The target was a bacterial DUF1285 domain-containing protein.

Target sequence: MRSVEDDLQPCLIYIDKEGRWFHKGVEMVRREFVQSFYQQMEMDDAGRYVILWGGERCYVDVEDTAFVVNRVSSPGEKEGEGTGFKIRLSDDTEEELMPDTLYLGENNILYCKVKEGNFPARFNRAAYYQLTAHVEPGEEGYVLPVNGRKFTIGSKDA

Starting binder sequence: NGRASARFFRFLYDILQQLMDDANADGEITADERDELMEELDALLETAVADALDEADPDSDRKYVRNFRKFRRIRDKERALKNR

Predicted starting complex, target first:
């Protein structure tokens, strides 16, 4: 008898390191489906990604992070309201970068927190170069200047 | 497993139902258009769940792909009505 009292069943969903979604190996190309699943996504206490849907939950198999930063823009050349960086995520939303959450992980992969700090997000290659074009050397390592402040890019302890 | 695939199709059903209800509430599609799409969606869900639960069927993977594609097609029909 297996007594699996854990009701956490698989969604049969895989998210790769680029933020592409697959169900049973077939890519989910309809953005509305992907966007809807992202809206129902949570992380449990063990750091697993789950989709909570109508009282049911299932776990998602994620290669690195479920959210991926795929574009970075600044208000530099644009007439902008905010003076911080905007990031575009793999759920097709934009939000302001929280620069105090930037860190370098293994293999120099850049990460931040998104969605009010609830999820980690990996920068893809293009977003990495877009952001690091603004990085400067500082006394304690590399810094990102934002709104007149300088934020040291932390490292995973690392 | 077949239960997880059936659950996935129920999630897609819920997504499409919500999109149609929102589009009708916003005046982007009519109630008659919403009802027609929902009739198609209800029939599709019944077929997709039954196919998913029939795990012994040697065609189960092919049927999964076909059913998933039909959900995408219903979404495309709803978008076409909104954009007319």
């Amino acid at each position: 008898m297996r007594s699996v009292e854990d009701d956490l069943q698989p969604c049969l969903i895989y998210i790769d390191k680029e933020g592409r979604w697959f169900h049973k190996g077939v890519e989910m190309v309809r953005r509305e489906f992907v966007q809807s699943f992202y809206q129902q996504m949570e992380m449990d206490d063990a750091g697993r990604y789950v989709i909570l849907w109508g009282g049911e939950r299932c776990y998602v198999d994620v290669e690195d992070t479920a959210f991926v930063v795929n574009r970075v823009s600044s208000p530099g050349e644009k007439e902008g309201e905010g003076t911080g960086f905007k990031i575009r995520l793999s759920d097709d939303t934009e939000e302001e970068l929280m620069p105090d959450t930037l860190y370098l992980g293994e293999n120099n992969i850049l990460y931040c927190k998104v969605k009010e700090g609830n999820f980690p997000a990996r920068f893809n290659r293009a977003a990495y170069y877009q952001l690091t074009a603004h990085v400067e050397p500082g006394e304690e390592g590399y810094v990102l200047p934002v709104n007149g402040r300088k934020f040291t890019i932390g490292s995973k302890d690392a | 497993n077949g239960r997880a695939s059936a659950r996935f199709f129920r999630f897609l059903y819920d997504i499409l139902q919500q999109l149609m209800d929102d589009a009708n509430a916003d005046g982007e599609i009519t109630a008659d258009e919403r009802d027609e799409l929902m009739e198609e969606l209800d029939a599709l869900l019944e077929t997709a769940v039954a196919d998913a639960l029939d795990e012994a069927d040697p065609d189960s993977d092919r049927k999964y792909v076909r059913n998933f594609r039909k959900f995408r097609r219903i979404r495309d029909k709803e978008r076409a009505l909104k954009n007319r």

All structures and binding changes below were predicted by computer, not measured.

## Round 1: S5W

Binder S5, in helix 1, only grazed target L12 and K24. Introduced into the binder, S5W gave a predicted affinity that was severely compromised, and it was dropped. The variant could not be placed reliably on the target. Tryptophan was probably too bulky for this edge of the interface.

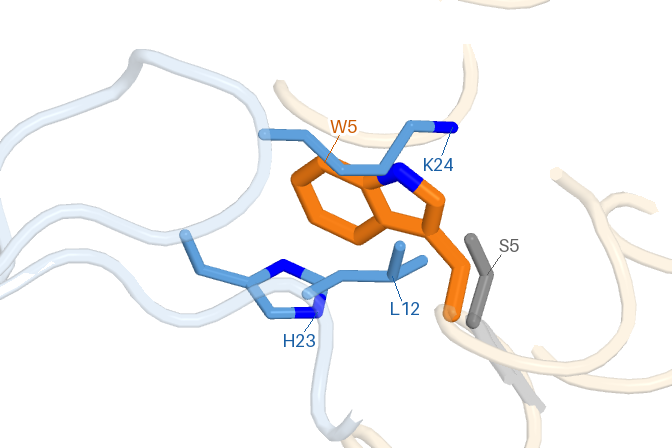
S5W laid onto the baseline pose, with the old side chain gray, the new one orange, and target L12, H23 and K24 blue. In every panel, a dashed line is a polar contact in that particular model; only those that persist from model to model count as bonds in the text.

## Round 2: Y64L

Binder Y64, in helix 3, lay against target H23 and K24 and hydrogen-bonded to the side chain and backbone of H23. Against the baseline, Y64L was predicted to leave a far poorer binder and was set aside. No dependable complex emerged. Losing the ring and its hydrogen bonds may have mattered in this starting sequence, or leucine's shape may have fitted badly.

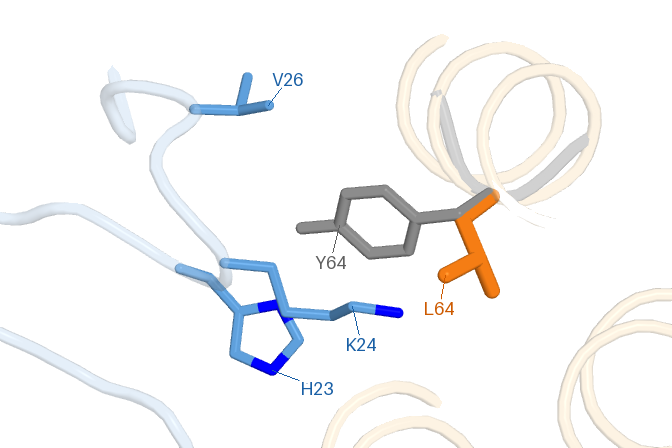
Y64L overlaid on the baseline pose, with target H23, K24 and V26.

## Round 3: S5D

This replacement put an acid where binder S5 lightly met target L12 and K24. With S5D engineered in, the target was expected to find the binder a looser partner, so the baseline stood. The binding geometry was uncertain. Despite the nearby lysine, aspartate may have been costly to shield from water, and it tends to weaken helices.

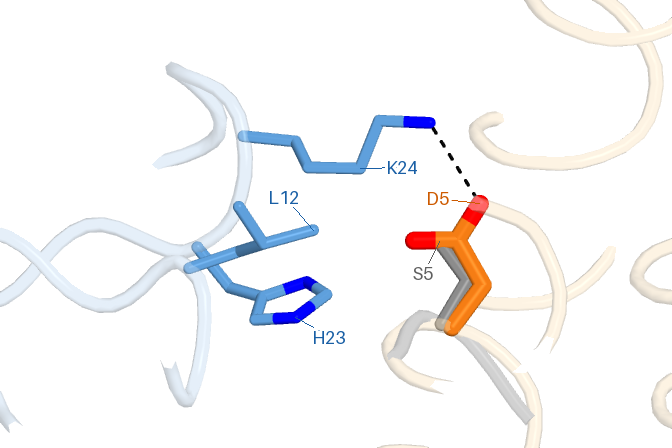
S5D with target L12, H23 and K24.

## Round 4: F8W/R75P

Logged F8W/R75P. Binder F8 had nestled against target H23, M28 and F37, while binder R75, in helix 3, had touched target R30 and formed a salt bridge with target E32. Predicted affinity: greatly worsened, and neither replacement was kept. There was no trustworthy pose to inspect. Tryptophan could have crowded its site and proline could have disrupted helix 3, but the effects were not separable.

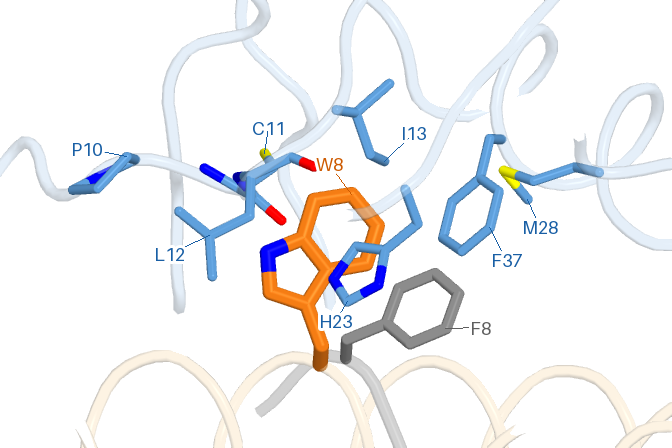
F8W overlaid on the baseline pose, with target P10, C11, L12, I13, H23, M28 and F37.

## Round 5: F11I/L12M

In helix 1, binder F11 contacted target F37, W53 and C58, and binder L12 contacted target F33 and F37. Once F11I/L12M was introduced, the design became a weaker binder in the prediction and was discarded. Its placement was unresolved. Either new side chain might have matched this aromatic patch less well, although both remained hydrophobic.

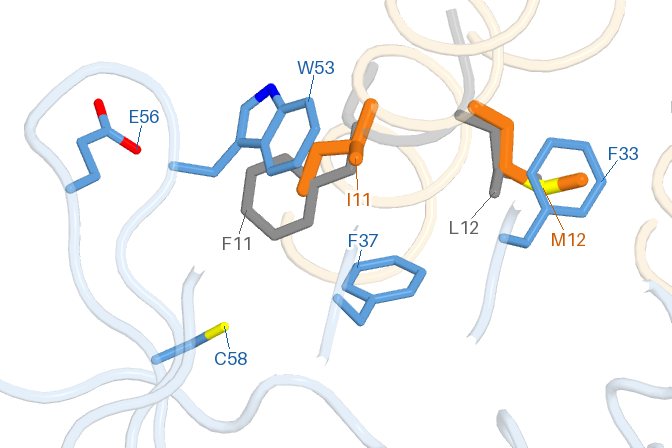
F11I/L12M with target F33, F37, W53, E56 and C58.

## Round 6: L12F

Binder L12, seated against target F33 and F37, was now changed alone. L12F gave a sharply reduced computed affinity, and leucine stayed. No reliable arrangement was found. A rigid ring was probably too large for the space beside the target's phenylalanines.

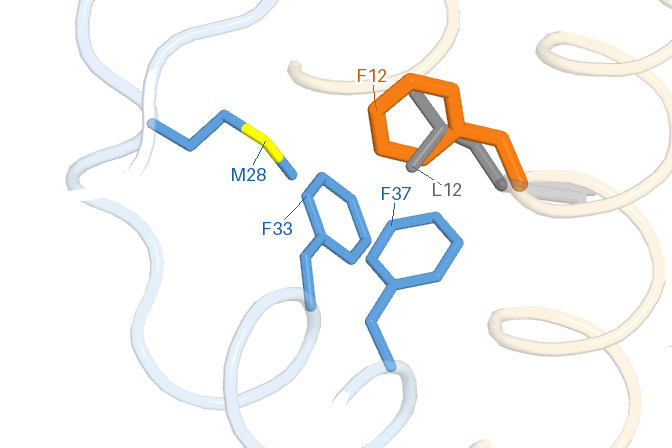
Binder L12F with target M28, F33 and F37.

## Round 7: F8S/D14L

Binder F8 rested on target H23, M28 and F37, and binder D14, also in helix 1, lay against target W53 and hydrogen-bonded to it. Relative to the baseline, F8S/D14L was predicted to make a much poorer binder and was rejected. The new contacts could not be established. Serine removed a large nonpolar surface and leucine removed a hydrogen-bond acceptor, so either could have been responsible.

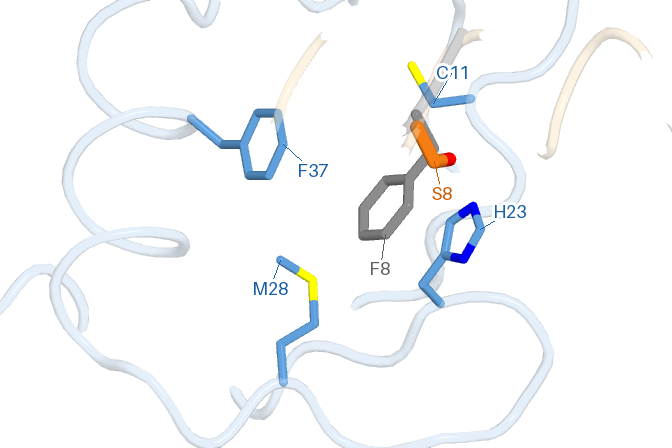
F8S overlaid on the baseline pose, with target C11, H23, M28 and F37.

## Round 8: R75N

Binder R75 paired with the charge of target E32 but also pressed against target R30. With R75N built in, the target was expected to find the binder a far tighter partner, and this became the baseline. Binder N75 only brushed target R30, E32 and F33. Removing a long, positive side chain from beside the target's arginine probably outweighed the lost salt bridge.

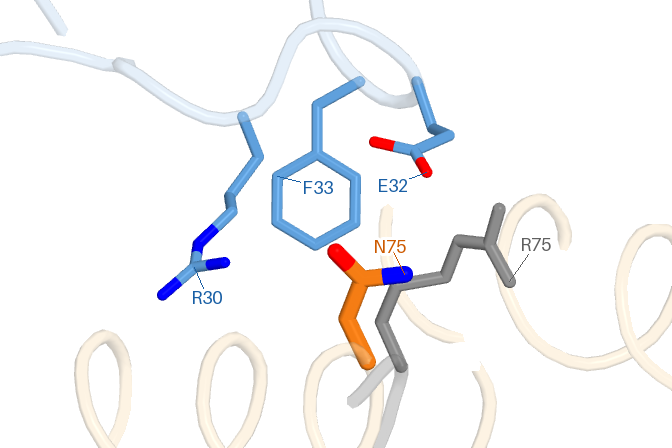
R75N with target R30, E32 and F33.

## Round 9: R72E

Logged R72E. Binder R72, in helix 3, had leaned on target R30, bringing like charges together. Modelled affinity: greatly improved, and R72E joined R75N in the baseline. Binder E72 still touched target R30, and binder R7 gained a hydrogen bond to the backbone of target P10. No salt bridge appeared at position 72, so relief of repulsion seemed the likeliest explanation.

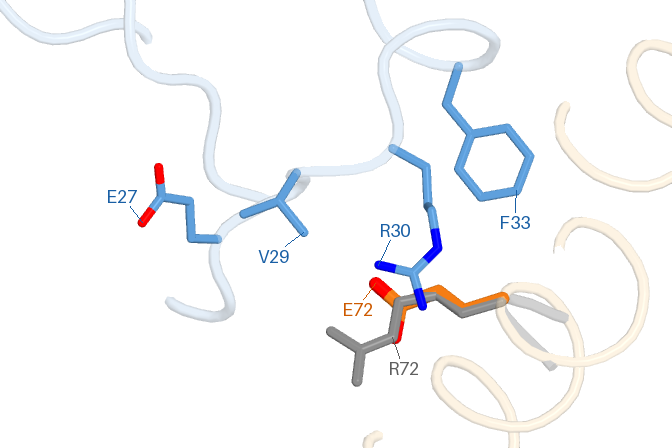
R72E with target E27, V29, R30 and F33.

## Round 10: S5V/F11M

In this baseline, binder S5 hydrogen-bonded to target K24, and binder F11 lay on target F37 and W53. Once S5V/F11M was introduced, the design became a tighter binder by prediction, and both replacements were carried forward.

Binder V5 rested against target K24, and binder M11 kept both aromatic neighbours. Binder R7 lost its bond to target P10, and binder F68 lost a contact with target F33. Valine may have suited the lysine's nonpolar stem, or flexible methionine may have settled better against the rings, but neither was tested alone.

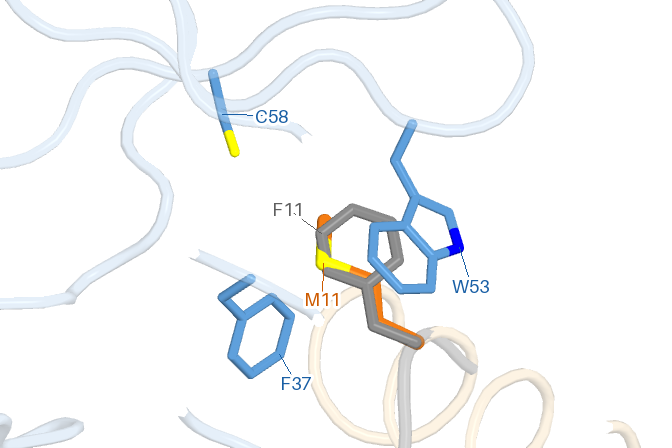
F11M with target F37, W53 and C58.

## Round 11: K82A

Binder K82, near the end of helix 3, had no persistent contact with the target. Placed in the binder, K82A gave a predicted affinity that was essentially conserved, and it was not adopted. Alanine likewise stayed clear, although binder R79 gained packing against target E32. Position 82 probably lay outside the working interface.

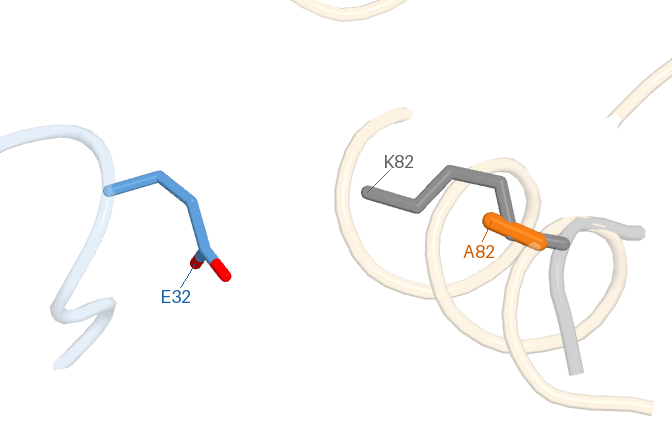
K82A with target E32.

## Round 12: I15P/F68Y

Binder I15, in helix 1, sat among target F33, S36, F37 and W53, while binder F68, in helix 3, covered target V26 and M28. Against the baseline, I15P/F68Y was predicted to leave a far poorer binder and was dropped. The binder took a different pose, in which neither new residue held contact with the target. Proline plausibly distorted helix 1, though tyrosine's added hydroxyl could also have contributed.

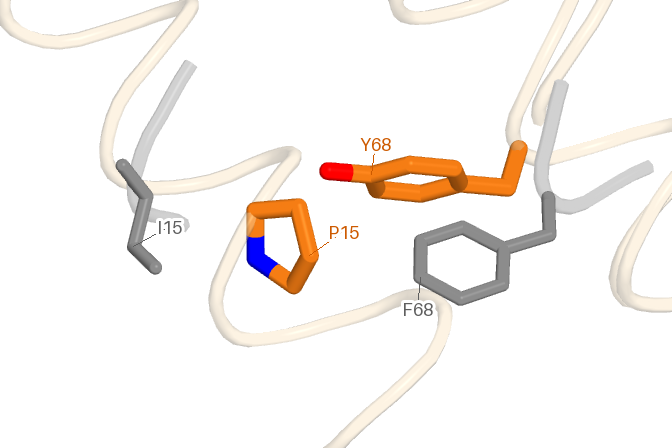
I15P/F68Y with the old binder laid onto the new pose and no target residue near enough to draw.

## Round 13: N75L

Binder N75 made only glancing contact with target R30, E32 and F33. With N75L engineered in, the target was expected to find the binder a roughly unchanged partner, so asparagine stayed. Leucine fitted more closely against those same residues without evident benefit. This suggested that the earlier gain here came from removing arginine more than from any special property of asparagine.

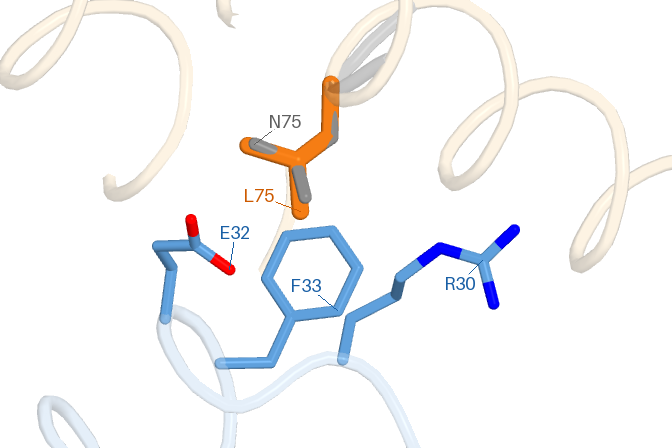
N75L with target R30, E32 and F33.

## Round 14: D61G/V65I

Logged D61G/V65I. In helix 3, binder D61 had skimmed target K24, and binder V65 had just reached target V26. Computed affinity: about maintained, and the baseline stood. Glycine made no lasting contact, and isoleucine still only grazed target V26. Both positions appeared peripheral, although offsetting effects could not be excluded.

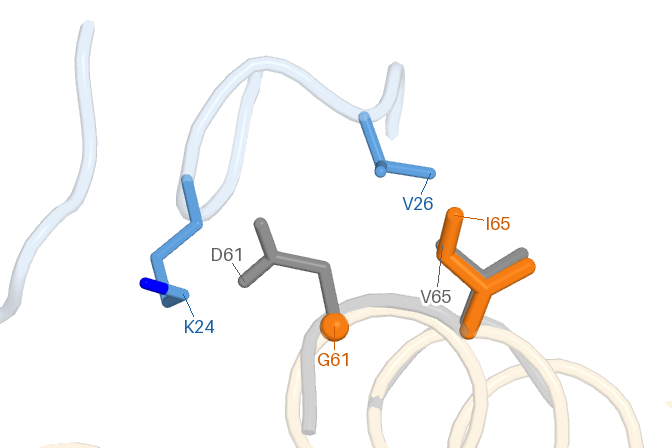
D61G/V65I with target K24 and V26.

## Round 15: Y64I

Binder Y64 still hydrogen-bonded to target H23 and lay against target H23, K24 and V26. Once Y64I was introduced, predicted binding became neither appreciably tighter nor weaker, and tyrosine was retained.

Binder I64 touched only target K24. Binder V5 shifted from target K24 to target L12, binder F8 reached target I13, and binder V65 closed onto target V26. These contacts may have compensated for the lost hydrogen bonds. The contrast with Y64L could have reflected side-chain shape or the intervening replacements, and the contacts did not settle which.

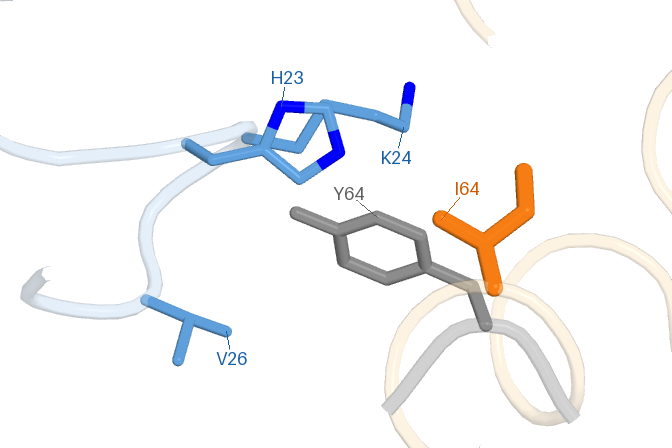
Y64I with target H23, K24 and V26.

## Final design

The best design was the baseline from round 10, S5V/F11M/R72E/R75N, which had a confidently modelled interface and was predicted to bind far better than the start.

Final binder sequence: NGRAVARFFRMLYDILQQLMDDANADGEITADERDELMEELDALLETAVADALDEADPDSDRKYVRNFRKFERINDKERALKNR

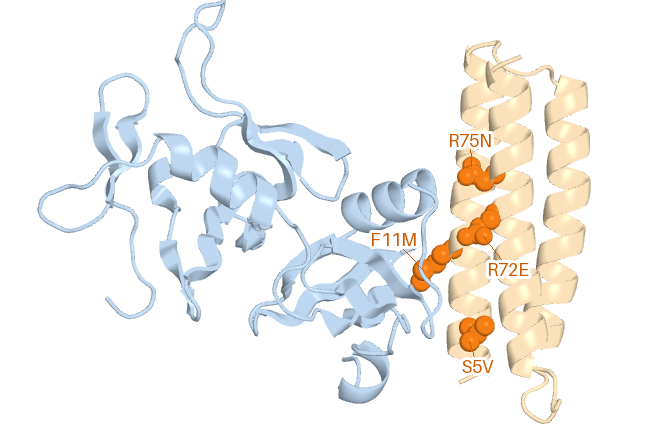
The whole final complex, with the target pale blue, the binder pale orange, and side chains that differ from the start as orange spheres.

## What the target wants

The predictions favored a hydrophobic face on helix 1, with binder F8, M11, L12, I15 and L16 covering the patch around target M28, F33, F37 and W53. Fit appeared to matter: binder position 12 preferred leucine to phenylalanine, and valine at 5 with methionine at 11 helped as a pair. Binder R7 formed a salt bridge with target E56, and binder D14 hydrogen-bonded to target W53, though neither was tested alone.

On helix 3, the largest predicted gains came from removing positive charge beside target R30. Binder position 72 favored glutamate over arginine, and 75 accepted neutral asparagine or leucine. Binder D76 and R79 formed salt bridges with target R30 and E32, respectively. Binder Y64 and F68 covered the loop from target H23 to M28, with isoleucine tolerated at 64 in the final sequence.

The predictions argued against arginine at binder positions 72 and 75, tryptophan or aspartate at 5, phenylalanine at 12 and, at least in the starting sequence, leucine at 64. Replacing binder F8 or putting proline in either contacting helix also looked unfavorable, although that evidence came only from paired replacements.